# Reading a minibinder's interface with a cupin domain protein

A proline, preceded by an aspartate, marks a binding site built from the loops of a cupin domain-containing protein. A 74-residue minibinder lays two helices against these loops. All structures and binding effects here are computed, with a model judging each interface, and none is measured.

Target: MQRESSDLPLARRVIVGLNDSSASTVIADDRNLPSTRLPNGIVLQELWQQRTIPAEPDDRPEPEWTLGPAAPMQGAVVRILTVPAAKGGEPARPDLHTDPSLHVITMLDGELDFVLQDGDVTLGFGDSIVLRGTMHDLRNLQPRPATFVYTSFPLVEGGLKDH

Starting binder: HLTYRERLERRARKYEEVMENYRANLDRLAAILDAMGGDADEEARQGYQRNYRFVQAGLARVQRKHRKTMALLA

Backbone model:
């Protein structure tokens, strides 16, 4: 019987580089990415951090990365975020927040509410949402974890204008 | 049928709700920054400081809209 993962979702990351003959090859194949567990049980896994845009191919190495949830100050970050299963009982009151990032988010597993100031949106596998410095919270009402990948870029100063 | 005054009052209450969201976010960011020690990752500290300023600016913008609405109610 193969053990079901009851822990963190195992994100696999394959990094391609060049071998001694300058041919493309796998240079890393990891299942234990740098991660951060937040007090509310959310887990962040670091897929990639790019300090430079346009990208320098030999950018900052992984041990020098700043782990989440801190917003990137330059370049871009790519992270996998897992929201734990609902605990039962009444859901916690939303804790709306924002940061100075453009977030492009795509659901990988489970179902998740994106709580806004005026309503909410429920996303499932393959659905995407774009957040541009607006107040939001994440709410998982399902008895299983929800996971998404996101790419974040720093926002320049200023806020969105009313729509 | 809401009157002009009633529409302004509703708008003011909505701004107050939005301002409370910003204030709560600032409190959490301040707590995070206060908990970081001298040996914390400087890049992470700067990221939270930037976030704090971003939320602070958002609060200021809504406060200005709220003040204008309150002036119309005076």
């Amino acid at each position: 019987m193969q053990r079901e993962s009851s822990d963190l979702p195992l994100a696999r990351r394959v990094i391609v580089g060049l071998n001694d003959s300058s041919a493309s090859t796998v240079i890393a194949d990891d299942r234990n990415l740098p991660s951060t567990r937040l007090p509310n049980g959310i887990v962040l896994q670091e897929l990639w951090q790019q300090r430079t845009i346009p990208a320098e191919p030999d950018d900052r190495p992984e041990p020098e990365w700043t782990l989440g949830p801190a917003a990137p100050m330059q370049g871009a970050v790519v992270r996998i975020l897992t929201v734990p299963a609902a605990k039962g009982g009444e859901p916690a009151r939303p804790d709306l927040h924002t940061d100075p990032s453009l977030h492009v988010i795509t659901m990988l597993d489970g179902e998740l509410d994106f709580v806004l100031q005026d309503g909410d949106v429920t996303l499932g596998f393959g659905d995407s949402i774009v957040l541009r410095g607006t107040m939001h919270d994440l709410r998982n009402l399902q008895p299983r974890p929800a996971t998404f990948v996101y790419t974040s870029f720093p926002l320049v100063e200023g806020g969105l204008k009313d729509h | 049928h809401l009157t002009y005054r009633e529409r302004l009052e509703r708008r003011a209450r909505k701004y107050e709700e939005v301002m409370e969201n910003y204030r709560a976010n600032l409190d959490r960011l301040a707590a995070i920054l206060d908990a970081m020690g001298g040996d914390a990752d400087e890049e992470a500290r700067q990221g939270y400081q930037r976030n704090y300023r971003f939320v602070q600016a958002g609060l200021a913008r809504v406060q200005r809209k709220h003040r204008k609405t309150m002036a119309l109610l005076a």

Binder helix 1 runs along target D95 to T98 and reaches Q117 and M135. Helix 2 crosses the proline, P100, with acidic and basic side chains pairing up on either side. Every change is made in the binder, and each mutant is compared with the parent, the best design so far.

## R28E and N51H

With R28E and N51H, the mutant scores below the parent. On helix 1, R28 forms a salt bridge with target D95 and a hydrogen bond to the L96 backbone. Glutamate loses both and sets like charges together, a plausible cost. On helix 2, H51 stays against target D99 and P100 and adds a hydrogen bond to the T98 backbone.

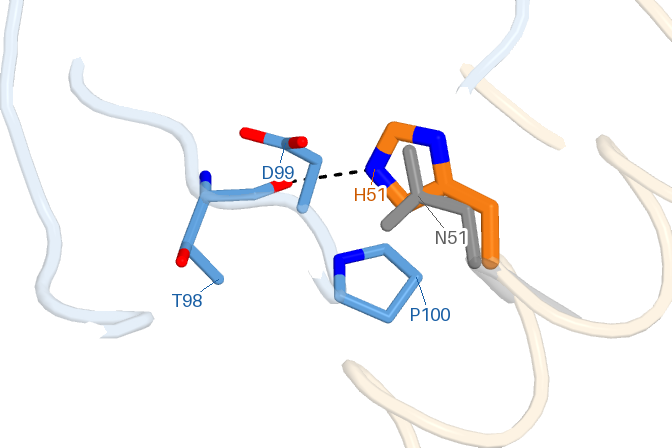
N51H beside target T98, D99 and P100, with the old side chain gray, the new one orange and target residues blue. In every panel, a dashed line is a polar contact in that particular model; only those that persist from model to model count as bonds in the text.

## Y22M and R28K

Combining Y22M and R28K is predicted to weaken binding. Methionine, like tyrosine, rests on target M135, although binder N25 loses its contact there. Lysine preserves the D95 salt bridge but not the bond to L96. Arginine's branched, hydrogen-rich tip may be better at serving both partners.

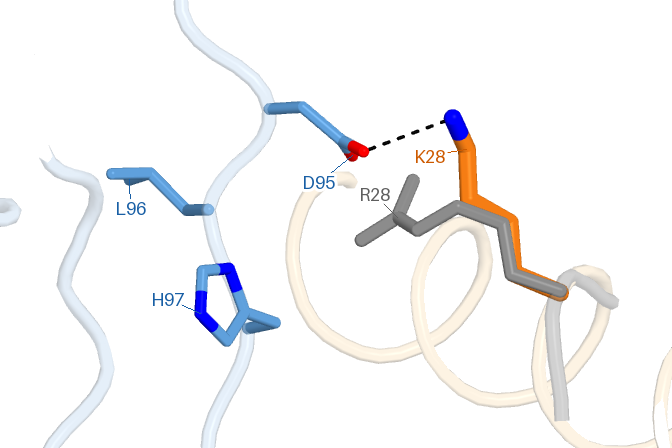
R28K with target D95, L96 and H97.

## D41L and F54N

The D41L and F54N mutant is far inferior by the score. On helix 2, F54 covers target T98, D99, P100 and G133, whereas asparagine abandons them for G158. In the binder's loop, L41 exchanges a hydrogen bond to target T66 for contact with W65. Binder E43 also loses its salt bridge to target R60, so the disturbance is widespread.

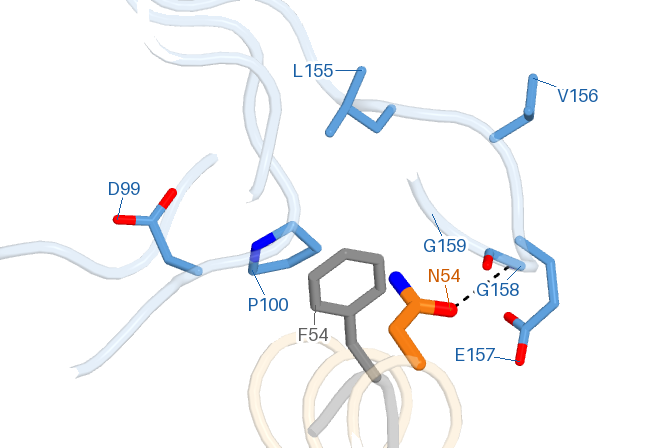
F54N among target D99, P100 and L155 to G159.

## G47H and F54V

G47H with F54V is predicted to bind much more weakly. The model cannot place this binder reliably, so its new contacts are unknown. Histidine adds bulk where glycine grazes target M73, and valine removes the ring over P100. Either could be responsible, but both F54 replacements are consistent with a need for a broad aromatic face.

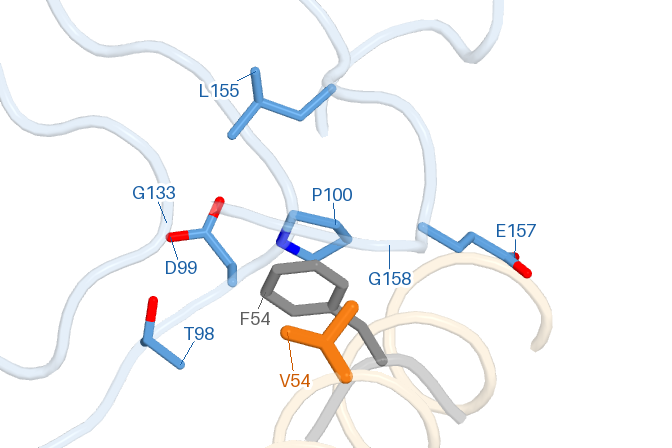
F54V with target T98, D99, P100 and G133.

## N21L and A44M

The pair N21L and A44M is computed to be unfavorable. On helix 1, leucine keeps contact with target L96 but loses M135 and cannot form the asparagine's hydrogen bond to Q117. On helix 2, M44 settles against target T66. That added contact may not repay the lost polar one.

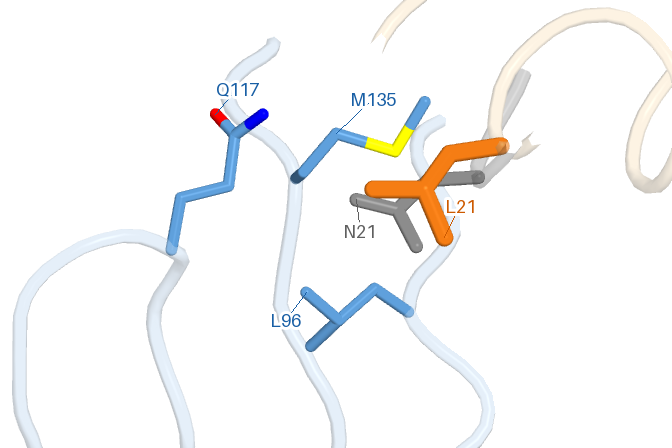
N21L near target L96, Q117 and M135.

## A44V and R50A

A44V and R50A give a mutant that scores above the parent, and both changes are carried forward. V44 only brushes target T66. Also on helix 2, R50 lies against target M73 and P100 and bonds to the backbones of P100 and L155, while alanine hardly reaches the target. Binder Q46 also draws away from M73. These losses do not explain the gain, though confining a long, charged side chain may cost more than its bonds return.

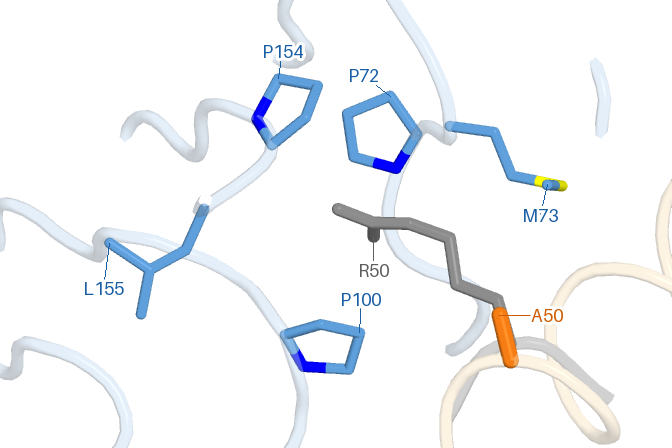
R50A beside target M73, P100 and L155.

## N25Q and R61I

Against the new parent, N25Q with R61I is inferior by the score. On helix 1, Q25 keeps the hydrogen bond to the target T98 backbone, but its longer side chain trades contact with M135 for T98. Position 61, on helix 2, only skims the target loop around G158 with either residue. Neither change stands out as the cause.

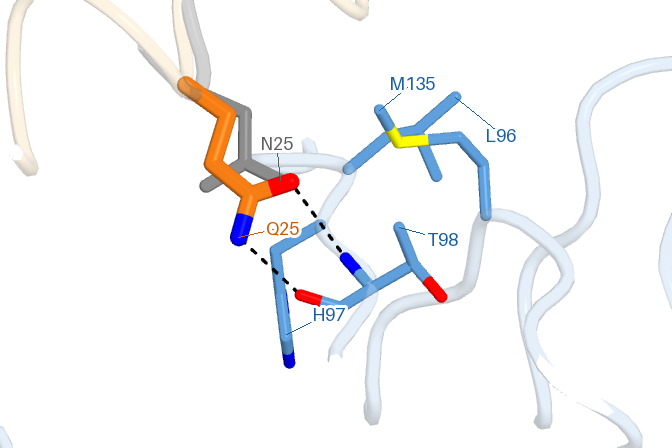
N25Q with target H97, T98 and M135.

## R61K and K65R

Introducing R61K and K65R yields a mutant predicted to bind worse. K61 gains a hydrogen bond to the target G158 backbone, and R65, farther along helix 2, retains the salt bridge to D162. Charge is conserved and the contacts look intact, leaving the decline unexplained.

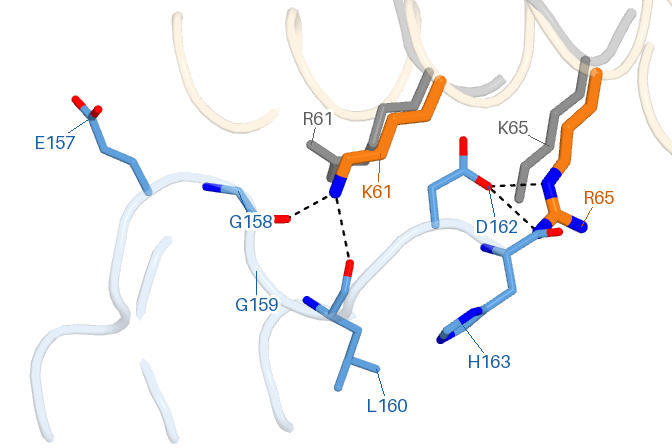
R61K and K65R near target G158 and D162.

## N25Y and Q46G

The mutant carrying N25Y and Q46G scores below the parent. Tyrosine keeps the contacts with target H97 and M135 and the backbone bond to T98, while lying more closely against that threonine. Position 46 remains at the fringe of target M73. Glycine tends to loosen a helix, a possible cost that contacts would not reveal.

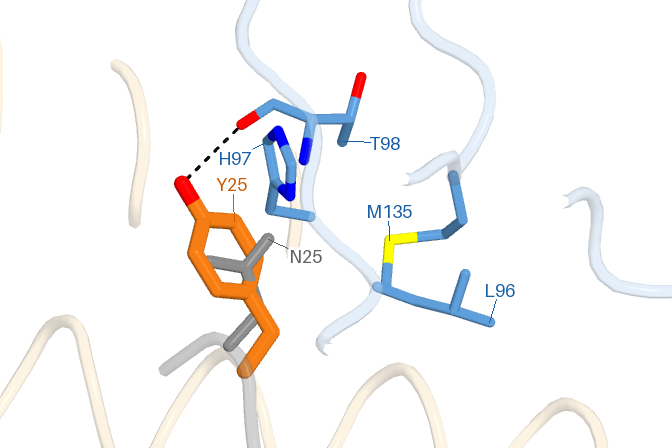
N25Y against target H97, T98 and M135.

## V55I and A57P

Together, V55I and A57P are computed to be strongly unfavorable. Isoleucine fits more closely against target T98, while P57 loses the alanine's contact with E157. Proline lacks the backbone NH that a helix relies on, so it may distort helix 2 just one turn from F54.

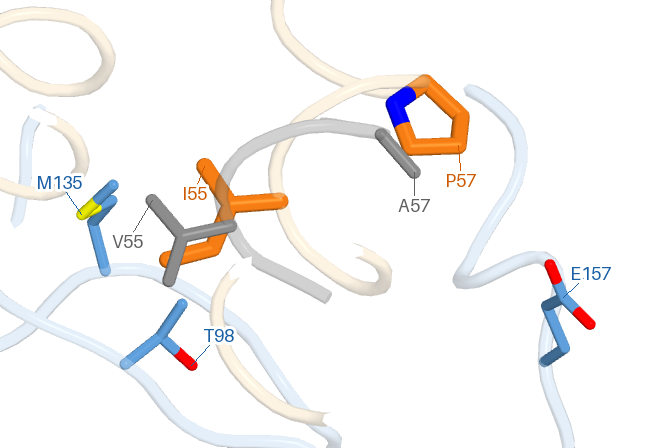
V55I and A57P with target T98, M135 and E157.

## G47W and N51H

G47W plus N51H scores far below the parent. Tryptophan spreads over target A70, A71 and M73, and H51 again adds a bond to the T98 backbone. The new contacts do not account for the drop. Both large rings tried at position 47 accompany steep declines, hinting at limited room, though neither is tested alone.

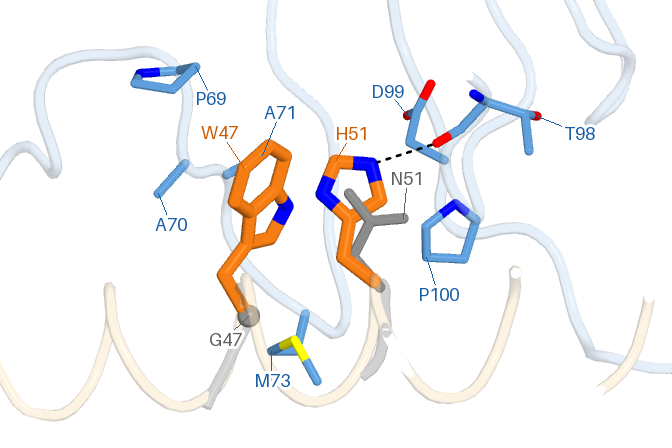
G47W and N51H with target A70, A71, M73 and T98 to P100.

## Y22F and N25Y

With Y22F and N25Y, the binder is predicted to bind much worse. F22 still meets target M135, and Y25 makes the same contacts as in its earlier appearance. No lost contact explains this. The missing hydroxyl at 22 could matter, as could crowding between neighboring rings on helix 1.

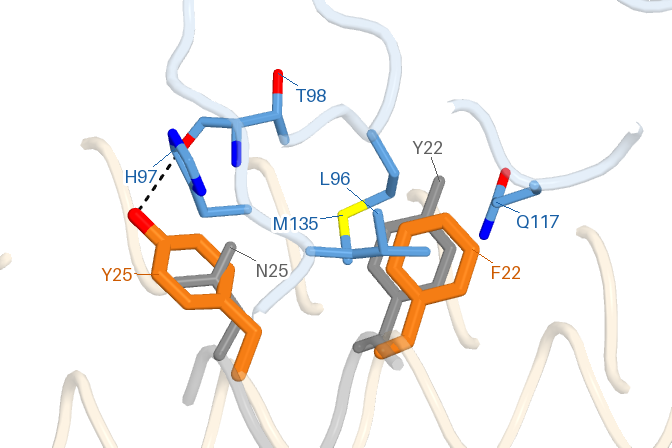
Y22F and N25Y beside target H97, T98 and M135.

## V18M and N21Q

The V18M and N21Q mutant is predicted to bind more tightly and becomes the parent. Both helix 1 side chains lengthen while keeping their partners: M18 rests on target Q117, and Q21 touches L96 and hydrogen-bonds to Q117. Binder K14 gains a bond to the Q117 backbone and F54 reaches target G159, while E43 loses its bond to T66. The extra reach may seat helix 1 better.

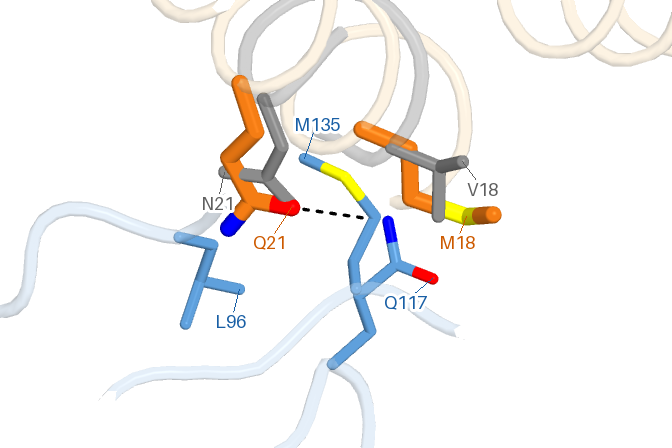
V18M and N21Q with target L96, Q117 and M135.

## M18V and A57E

M18V with A57E is far inferior to this parent by the score. Back at valine, position 18 scarcely reaches target Q117. Neither alanine nor glutamate at 57 holds a lasting target contact, and binder E43 loses its salt bridge to target R60.

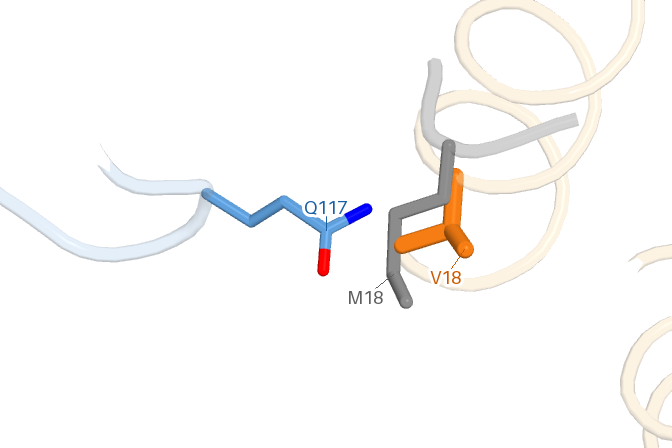
M18V next to target Q117.

## D41P and A57E

Pairing D41P with A57E scores about level with the parent, which is retained. Proline in the binder's loop gives up only a glancing contact with target T66. E57 sits near the like charge of target E157, with no net penalty apparent. This points to M18V as the likelier cause of the preceding drop, unless D41P compensates here.

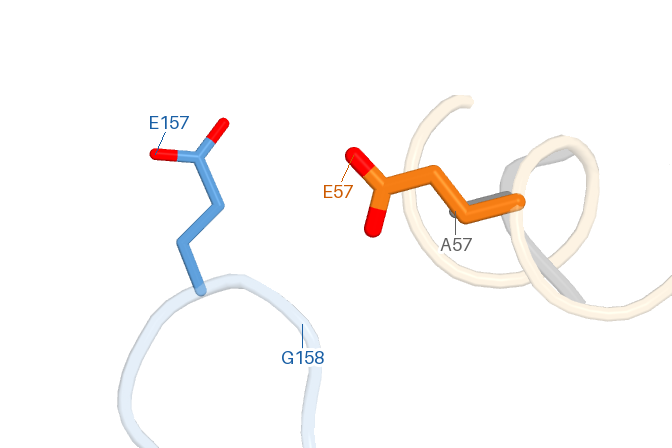
A57E near target E157 and G158.

## Q21I and R28K

Q21I and R28K are predicted to leave the binder much more weakly bound. Isoleucine contacts target L96 and M135 but cannot hydrogen-bond to Q117, and lysine again keeps the D95 salt bridge without the L96 bond. Binder K14 and M18 also release Q117, and N25 switches its backbone partner from T98 to L96. The polar network along helix 1 appears to depend on its members holding together.

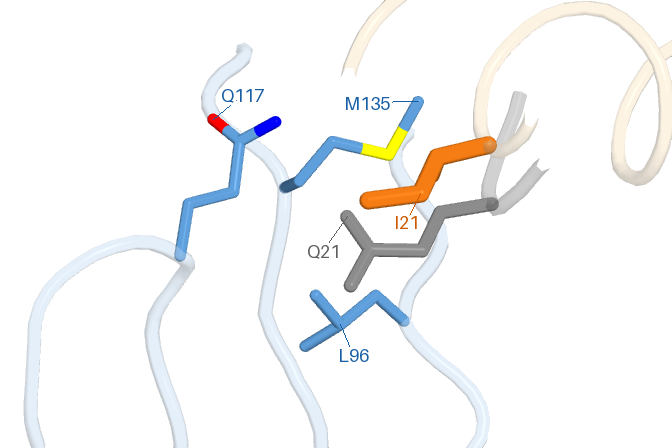
Q21I with target L96, Q117 and M135.

## K14F and R61I

The combination of K14F and R61I is computed to be unfavorable. On helix 1, phenylalanine leans on target Q117 but cannot replace the lysine's bond to its backbone. I61 stays peripheral, near target L160 and D162, and the salt bridge from binder E43 to target R60 disappears. Either lost polar contact could contribute.

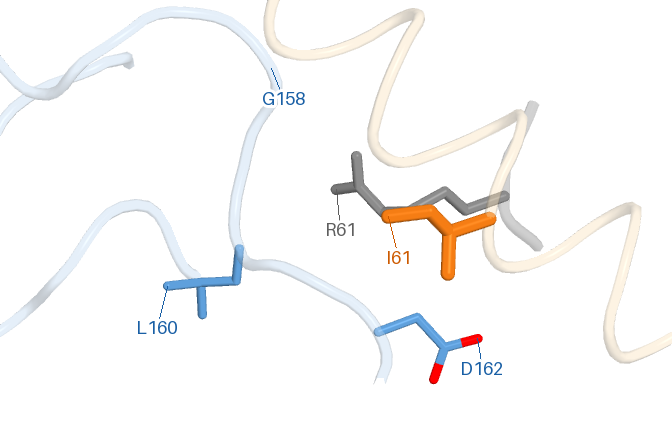
R61I near target G158, L160 and D162.

## The final design

The best design carries V18M, N21Q, A44V and R50A. It scores above the starting binder, and its interface is modelled with confidence.

Final binder: HLTYRERLERRARKYEEMMEQYRANLDRLAAILDAMGGDADEEVRQGYQANYRFVQAGLARVQRKHRKTMALLA

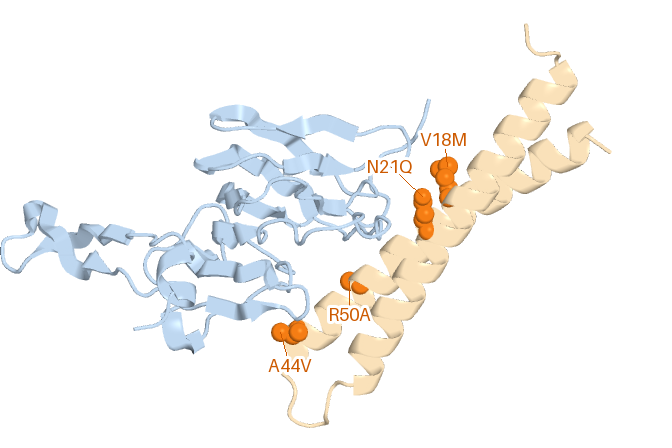
The final complex, with the target pale blue, the binder pale orange and side chains that differ from the start as orange spheres.

## What this target wants

Because changes come in pairs, preferences at single positions are inferences. On helix 1, the predictions favor surrounding target Q117 with a lysine donor at 14, a long methionine at 18 and an amide at 21. They also favor Y22 against target M135, a compact N25 bonded to the T98 backbone, and arginine at 28 to engage both D95 and L96.

On helix 2, the predictions favor the aromatic F54 over target T98 to P100, with N51 beside it. Salt bridges flank this patch, from binder E43 to target R51 and R60, and from binder K65 to target D162. Small residues appear to suit positions 47 and 50, and arginine outperforms its tested replacements at 61 in these pairings.

The predictions argue against an acid facing D95, hydrophobic replacements for the hydrogen bonders at Q117, large rings at 25 or 47, shrinking F54, and proline or added glycine within helix 2. Extra contacts alone are no assurance of tighter predicted binding.